Side-chain swaps in a nanobody against a DUF922 domain-containing protein

The target, a DUF922 domain-containing protein from Algibacter: MIKILAFLFCTISFQTGEAVISWEDGYKLSWSDFKGKPKQNSGAVAETASGISFGFSVKELNSNIVSYTTEVHAYFSVEKSWFHKDKASDYILEHEQLHFDITELFARKFRKEIAQQKVSNDIKAKLKVIYKKHVTDLGMMQKRYDAETDHSKKIDAQQRWQLFIKKELDKLSKFKLIE

The starting nanobody, numbered sequentially along the chain: EVQLVESGGGVVQPGGSLRLSCAASGFTFKNYIMHWVRQAPGKGPEWVSSISSLGKIILYADSVKGRFTISRDNSKNTLYLQMNSLRPEDTALYYCARTEGPVILDEDTPEIIDYSSQGTLVTVSS

Modelled complex:
């Protein structure tokens, strides 16, 4: 199967720094990581754009898949995440950090479900279906988080969500990315 | 500033070997999928190989499978391409590149590769 790549061939490219941050235990986002253009008229002070990156490959023997390997990351998108400088605070940054922590939670859930799969000739299709399920469920939890906290305005709800996500991440600590 | 600097190119006989290096600076190298791309004289760019952020996923173009080995050392911010059993059709300018943002890395999914480097010339001739 030939991978089709879109190239912009140029002797000079405008790569201005970090484009993504991978979730790591011990790294906390700072406002300097939010480099996107703030949205006007949205009512939001900030927005976290994050997602799950998924790589996989298979090994074949006599047209049968005999093994596969995966790599899953929770990523923060530097250029798609933004904030209003005049309204930002440490509290709001903690709210945005939890959006990224929720993305890591679903990266761990995905790694767990991958670990339960058996090799088969349809493993590529199975893994893509599992990926899409976790992305959908991630989106639903992200929406629920903002709805229940009223985008950080409900301090008690924010604190309950922080505890909840910490507990859920701890339950899945063995599915943390291994370097 | 983001920099990718290739080295290790040269002139070699058919059947010979070369090892290319790509030194990265100005970004957190370990967070990025990395690629080797080549461009032969008078032709468009051709993807050669890709390696995931932690090196667990490695992909090759069919034309180089079994002869080329991609690797990375995240502690040295360096990407490598070991090229063995070289052929005249491997003659090209070789570039390294990084992928912008989260992607699915597999043989079936197209991806956009962004690059900014001078490349290193590999010439395979009798």
């Amino acid at each position: 199967m030939i991978k089709i790549l879109a190239f912009l061939f140029c002797t000079i490219s405008f790569q201005t720094g970090e484009a993504v941050i991978s979730w790591e235990d011990g790294y906390k986002l700072s406002w300097s990581d939010f480099k996107g253009k703030p949205k006007q008229n949205s009512g939001a002070v900030a927005e976290t754009a994050s997602g799950i990156s998924f790589g996989f490959s298979v090994k074949e023997l006599n047209s049968n898949i005999v093994s596969y390997t995966t790599e899953v990351h929770a990523y923060f998108s530097v250029e798609k995440s933004w904030f209003h400088k005049d309204k930002a605070s440490d509290y709001i940054l903690e709210h945005e950090q939890l959006h990224f922590d929720i993305t890591e939670l679903f990266a761990r859930k995905f790694r767990k479900e991958i670990a339960q799969q058996k090799v088969s000739n349809d493993i590529k299709a199975k893994l893509k279906v599992i990926y899409k399920k976790h992305v959908t469920d991630l989106g639903m939890m992200q929406k629920r988080y903002d709805a229940e906290t009223d985008h950080s305005k409900k301090i008690d709800a924010q604190q309950r969500w922080q505890l909840f996500i910490k507990k859920e991440l701890d339950k899945l600590s063995k599915f943390k990315l291994i370097e | 500033e983001v920099q990718l600097v290739e080295s290790g190119g040269g002139v070699v006989q058919p059947g010979g070997s070369l090892r290319l290096s790509c030194a990265a600076s100005g970004f957190t190298f370990k967070n990025y999928i990395m690629h080797w791309v080549r461009q032969a004289p008078g032709k468009g760019p051709e993807w050669v190989s890709s390696i995931s952020s932690l090196g667990k996923i490695i992909l090759y173009a069919d034309s180089v499978k079994g002869r080329f080995t991609i690797s990375r050392d995240n502690s040295k911010n360096t990407l490598y391409l070991q090229m063995n059993s070289l052929r005249p059709e491997d003659t090209a300018l070789y570039y390294c590149a990084r992928t912008e943002g989260p992607v699915i890395l597999d043989e079936d999914t197209p991806e956009i590769i962004d690059y900014s480097s001078q490349g290193t010339l590999v010439t395979v001739s009798s």

All structures and outcomes here are a model's predictions, unverified by experiment.

1. Would swapping P to W at position 110 hurt the binder's grip on the target? Yes, predicted binding is far weaker. The binder's P110 only grazes target I4, yet with tryptophan the model finds no reliable bound arrangement. So light a contact does not explain the loss, though proline's rigid ring may help shape this long loop. The starting design remains the baseline.

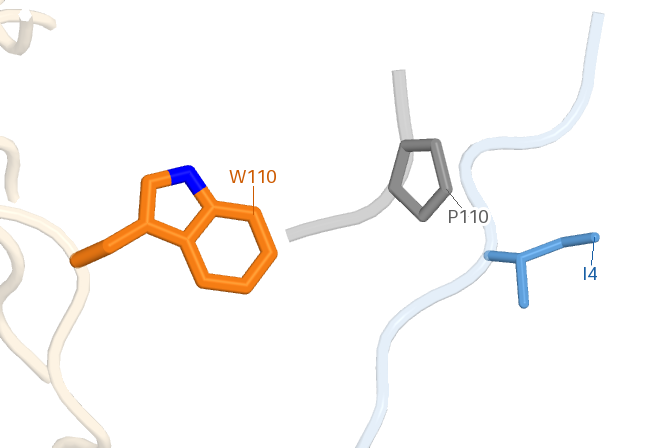
P to W at position 110, overlaid on the earlier pose near target I4, with the old side chain gray, the new one orange and the target blue. The close-ups each come from a single predicted structure, whose polar contacts are dashed; a bond that most other predictions lack is treated as absent in the text.

2. Is T to Y at position 28 a gain or a loss for binding? A large loss, the model predicts. The binder's T28 hydrogen-bonds to target E18 through both backbone and side chain, whereas the tyrosine variant cannot be placed with confidence. Threonine holds its hydroxyl close to the backbone, a geometry that tyrosine probably cannot reproduce.

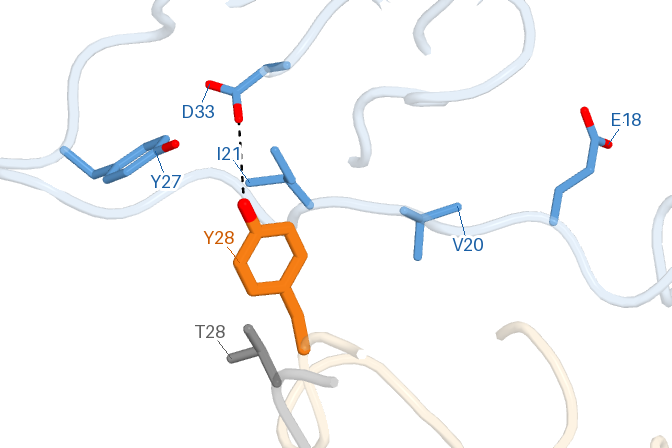
T to Y at position 28, with target E18, V20, I21, Y27 and D33.

3. Could you tell me whether E to W at position 107 improves affinity? No, predicted affinity drops steeply. The binder's E107 only brushes target M1, I2 and K3, and the swap leaves no convincing complex. Those contacts offer little explanation, but a bulky aromatic may be a poor substitute for a charged group that sits comfortably in water.

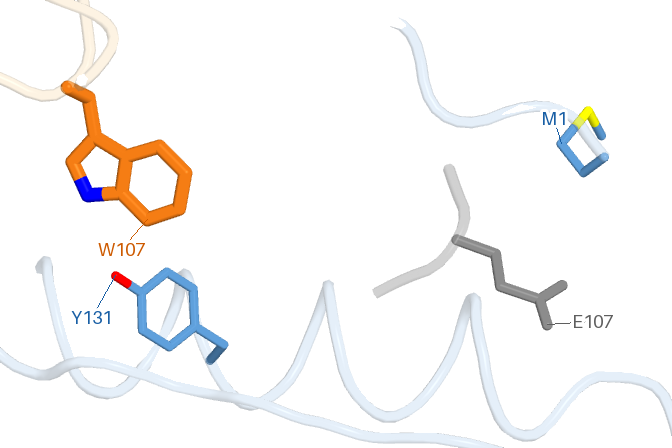
E to W at position 107, overlaid on the earlier pose, with target M1 and Y131.

4. Is the variant with I to V at position 112 going to bind worse? No, it is expected to bind about equally. The binder's I112 lightly touches target A6, while valine rests against target L8. Elsewhere, binder D108 loses its salt bridge to target K128. The changes may offset each other, and the swap is not kept.

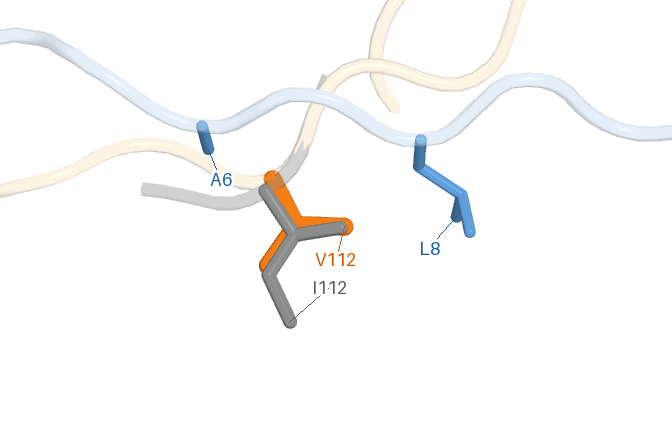
I to V at position 112, with target A6 and L8.

5. True or false: I to V at position 57 weakens binding? False, predicted binding strengthens. The binder's I57 lies against target G55, F56, T69 and T70, all in strands, and valine keeps these contacts except T69. Binder K56 gains a backbone hydrogen bond to that T69, suggesting that the shorter side chain lets the loop settle better. Binder S52 and E100 also gain packing against target E71 and A19 respectively, while binder P102 loses it against target S53. This variant becomes the baseline.

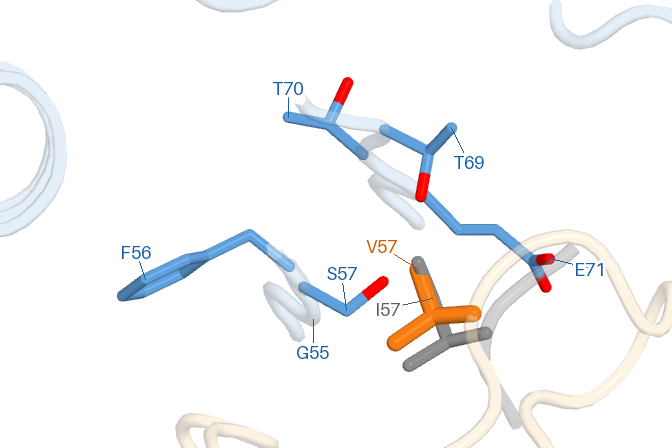
I to V at position 57, with target G55, F56, S57, T69, T70 and E71.

6. How does S to Q at position 53 rate: better binder, worse binder or equivalent? Better, by prediction. Like serine, the binder's new glutamine hydrogen-bonds through its backbone to target E71, but it also reaches target H73. The longer polar side chain probably helps by covering more of that strand. The swap joins the baseline.

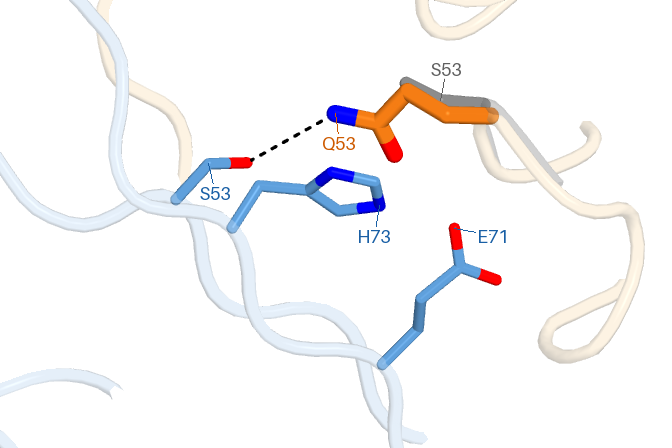
S to Q at position 53, with target S53, E71 and H73.

7. Would S to R at position 52 loosen the binder's hold? Yes, modelled binding weakens greatly. The binder's S52 sits against target E71 and hydrogen-bonds to it. Arginine forms a salt bridge there, hydrogen-bonds to target S53 and contacts target G55. However, the binder shifts, its Y32 loses a hydrogen bond to the backbone of target V20, and its D106 loses a salt bridge to target K128. Making room for arginine seems to cost more than its contacts repay.

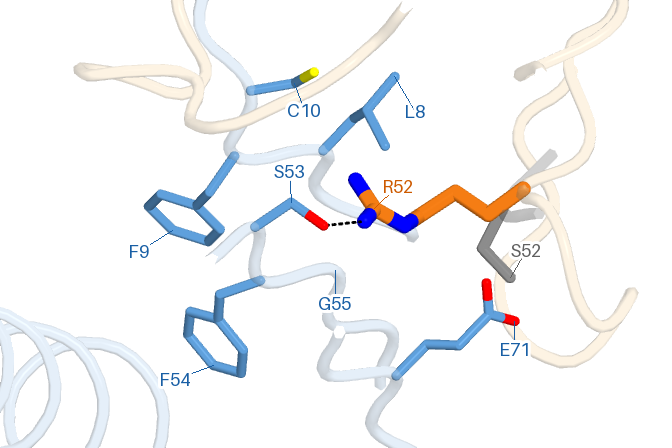
S to R at position 52, with target residues including S53, F54, G55 and E71.

8. In your view, is R to F at position 98 a gain or a loss? A predicted loss. The binder's R98 donates a hydrogen bond to the backbone of target G17. Phenylalanine cannot do so and finds no lasting contact. The binder moves, and although its N31 and Y32 gain contacts, its V2 leaves target G17 and its T28 loses its bonds to target E18. Binder E100 also ends up near that like-charged E18. Arginine may therefore help hold this target loop in place.

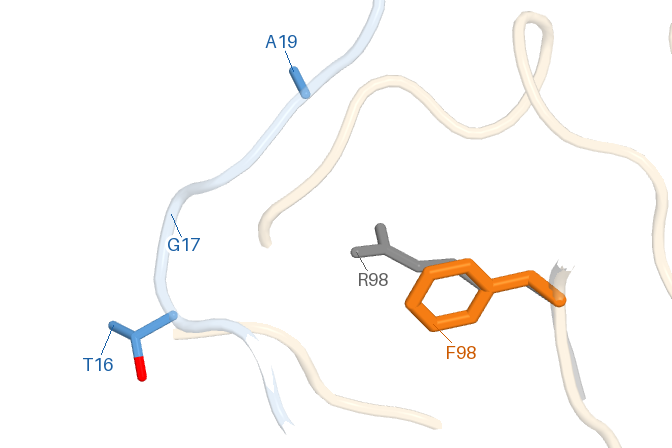
R to F at position 98, with target T16, G17 and A19.

9. May I ask whether E to G at position 100 improves affinity? Yes, computed affinity improves. The binder's E100 presses against target A19, whereas glycine only skims target V20. Elsewhere, binder D62 gains contact with target M1. The local contacts do not explain the gain, but removing a negative charge near target E18 could ease repulsion, and glycine could relax the loop. The swap is carried into the baseline.

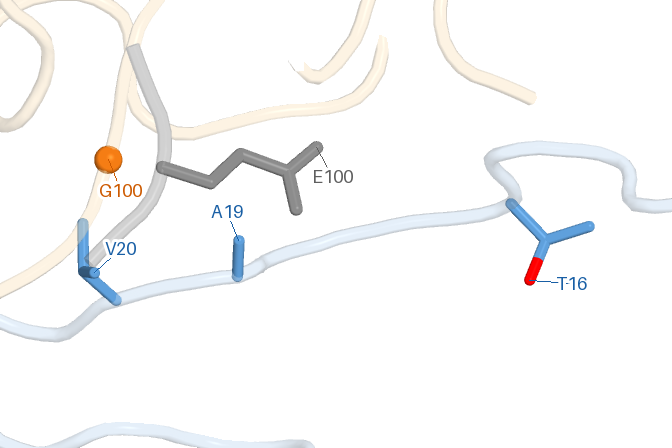
E to G at position 100, with target T16, A19 and V20.

10. Is D to H at position 114 going to make binding worse? Yes, worse in the model. The binder's D114 has only glancing contact with target L8, Q15 and A19, while histidine lies against Q15 and hydrogen-bonds to it. The binder shifts and gains some packing elsewhere, but its V2 parts from target G17 and its T28 from target E18. These losses apparently outweigh the additions.

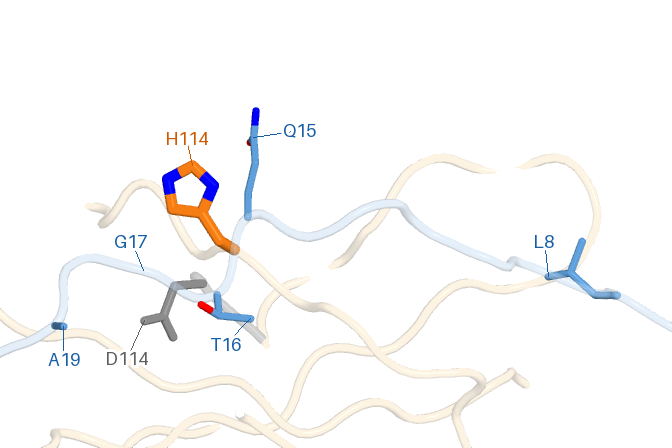
D to H at position 114, with target L8, Q15, T16, G17 and A19.

11. True or false: K to I at position 30 makes a weaker binder? True, it is predicted to be weaker. The binder's K30 forms salt bridges with target E24 and E179, both in loops. Isoleucine merely grazes E179, and binder N31 loses its packing against target S22. This acidic spot appears to favor a positive charge.

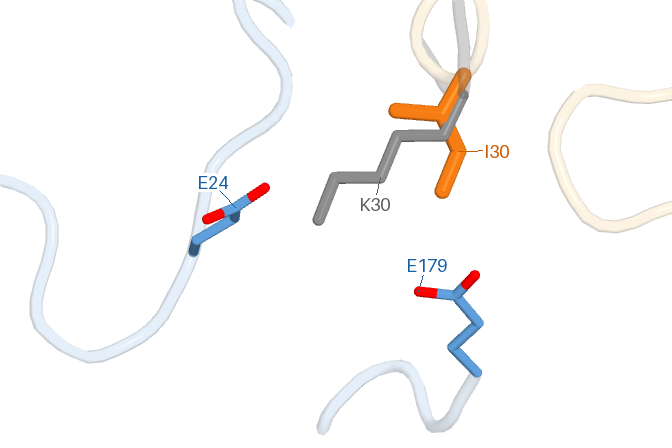
K to I at position 30, with target E24 and E179.

12. What is the verdict on T to E at position 28: better, worse or equivalent? Worse, as computed. The hydrogen bonds from binder T28 to target E18 vanish, and glutamate finds no stable partner. Binder Y32 also loses bonds to target E18 and A19, and binder V2 leaves target G17, although binder N31 and D114 gain contacts. Charge repulsion may contribute, but neutral tyrosine also fares badly, so threonine's compact bonding geometry is the likelier common factor.

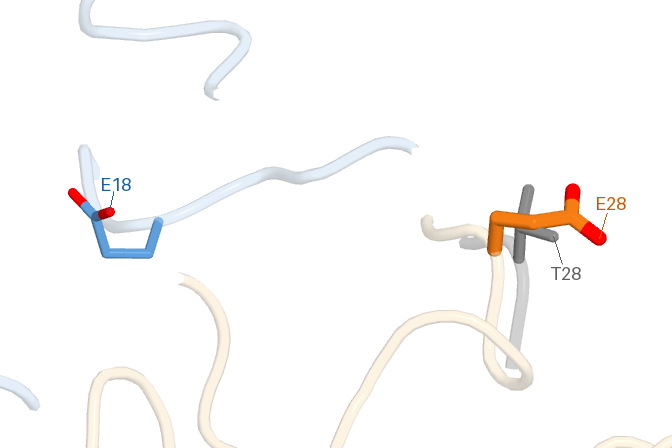
T to E at position 28, with target E18.

13. Would L to H at position 54 hurt the binder's grip? No, predicted binding holds steady. Either residue hydrogen-bonds through its backbone to target E71 and nestles among target E71, H73, L177 and E179, suggesting tolerance for different side chains of similar bulk. Binder K56 loses its bond to target I178, and binder D62 its contact with target M1, at little apparent cost. The baseline keeps leucine.

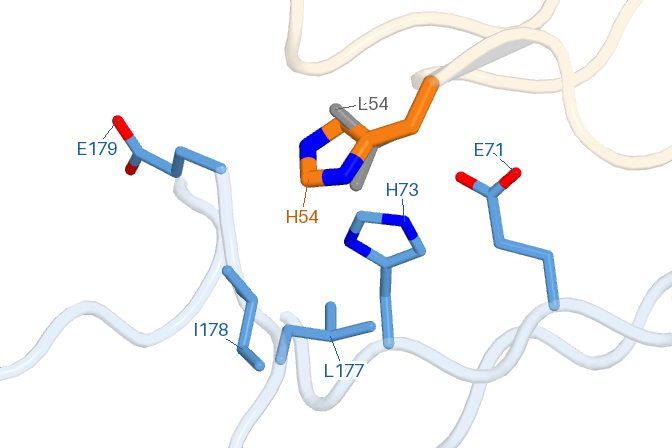
L to H at position 54, with target E71, H73, L177, I178 and E179.

14. Would you call L to Q at position 105 a gain or a loss for binding? A large predicted loss. The binder's L105 pairs backbone to backbone with target F54 and F56, as neighboring strands do in a sheet. Glutamine keeps no persistent contact, the binder moves, and its V2 and T28 lose hold of target G17 and E18. Although the pairing uses backbone atoms, leucine may support the conformation it requires.

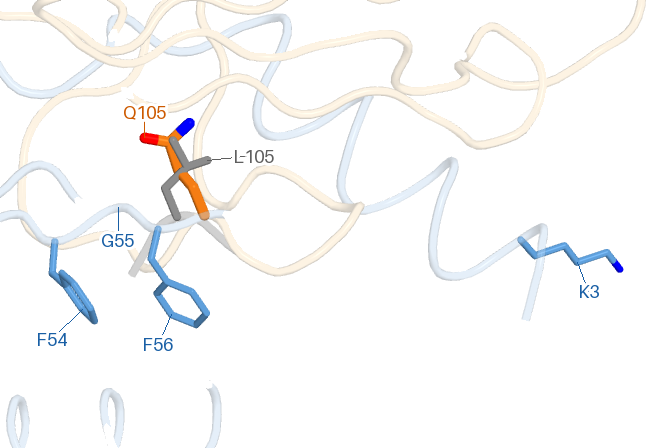
L to Q at position 105, with target K3, F54, G55 and F56.

15. Could you say whether F to V at position 27 improves affinity? No, expected affinity is about the same. Both side chains make only faint contact with target G17 and E18, so the ring probably adds little to the interface. Binder Y32 loses its hydrogen bond to the backbone of target V20 without a clear penalty. The swap is not adopted.

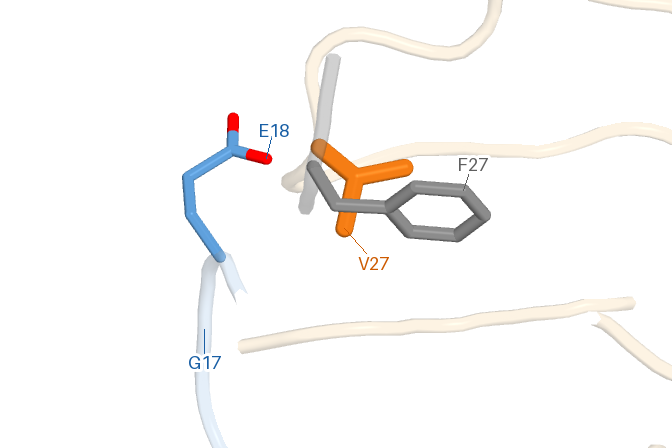
F to V at position 27, with target G17 and E18.

16. Will the variant with L to I at position 105 bind worse? Yes, the prediction is worse. Isoleucine retains the backbone pairing with target F54 and F56 and adds packing against target G55, so the contacts do not account for the decline. Its branch next to the backbone may fit less comfortably. Taken with the glutamine trial, this suggests that leucine's shape matters as well as its hydrophobicity.

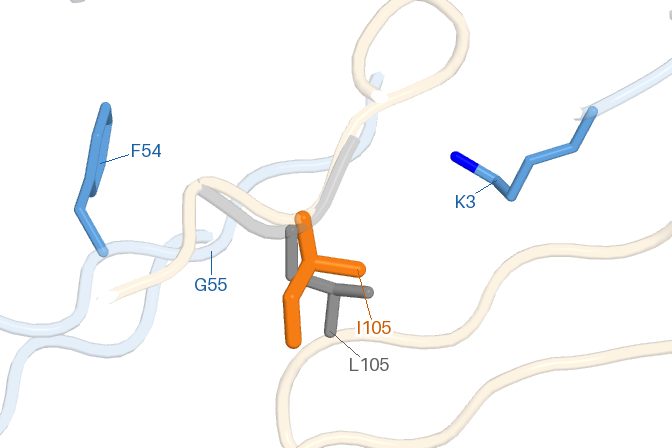
L to I at position 105, with target K3, F54 and G55.

17. True or false: S to I at position 52 weakens binding? True, modelled binding weakens. Isoleucine rests against target G55 and E71 but cannot make serine's hydrogen bond to E71. The neighboring binder Q53 also loses hydrogen bonds to target S53 and E71, while binder N31 trades packing for a hydrogen bond at target S22. As with arginine, extra bulk seems to disturb a close fit.

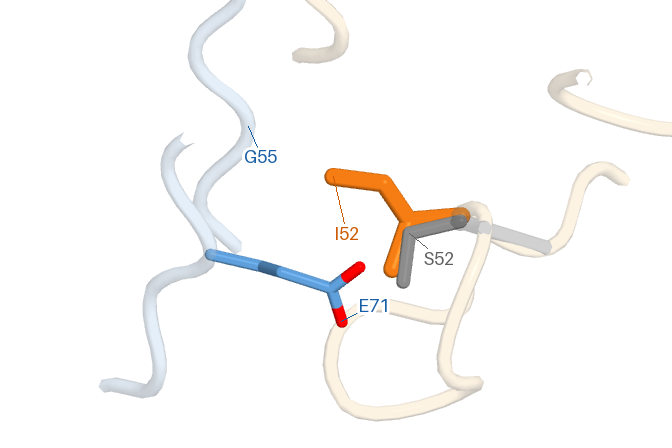
S to I at position 52, with target G55 and E71.

The best design carries I to V at position 57, S to Q at position 53 and E to G at position 100. It is predicted to bind far better than the start, with a confidently modelled interface.

Its sequence is: EVQLVESGGGVVQPGGSLRLSCAASGFTFKNYIMHWVRQAPGKGPEWVSSISQLGKVILYADSVKGRFTISRDNSKNTLYLQMNSLRPEDTALYYCARTGGPVILDEDTPEIIDYSSQGTLVTVSS

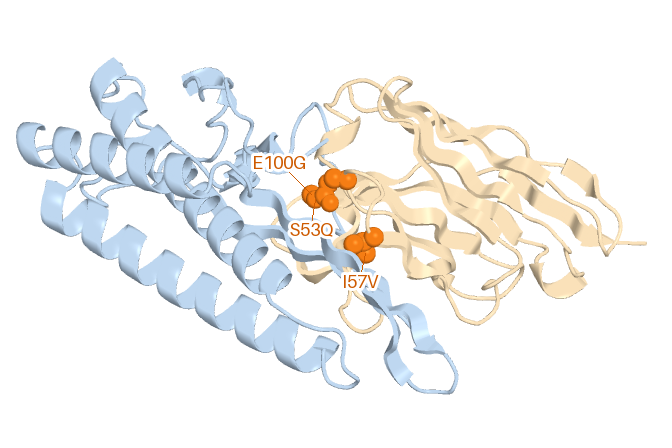
The whole final complex, with the target pale blue, the binder pale orange and the side chains that differ from the start as orange spheres.

What does this target want from a binder? The predictions favor a long loop that pairs with the target's backbone: binder V103 and L105 along target F54 to F56, and binder E111 and I113 along target I4 to L8. Leucine is the preferred residue of those tried at 105, and tryptophan is strongly disfavored in place of binder E107 or P110, despite their light contacts at the start.

Around target E71 and H73, the model favors a binder with a small hydrogen-bonding serine at 52, a longer glutamine at 53 and a compact valine at 57. At target G17 to V20, it favors binder T28 and R98 for their hydrogen bonds, supported by Y32, and glycine over glutamate at 100. Target E24 and E179 are best met by the positive charge of binder K30.

Binder positions 27, 54 and 112 accept the swaps tried without predicted benefit. The changes to avoid, according to the model, are added bulk at 52 and swaps that cost binder T28 its bonds to target E18, even when, like histidine at 114, they bring new contacts of their own.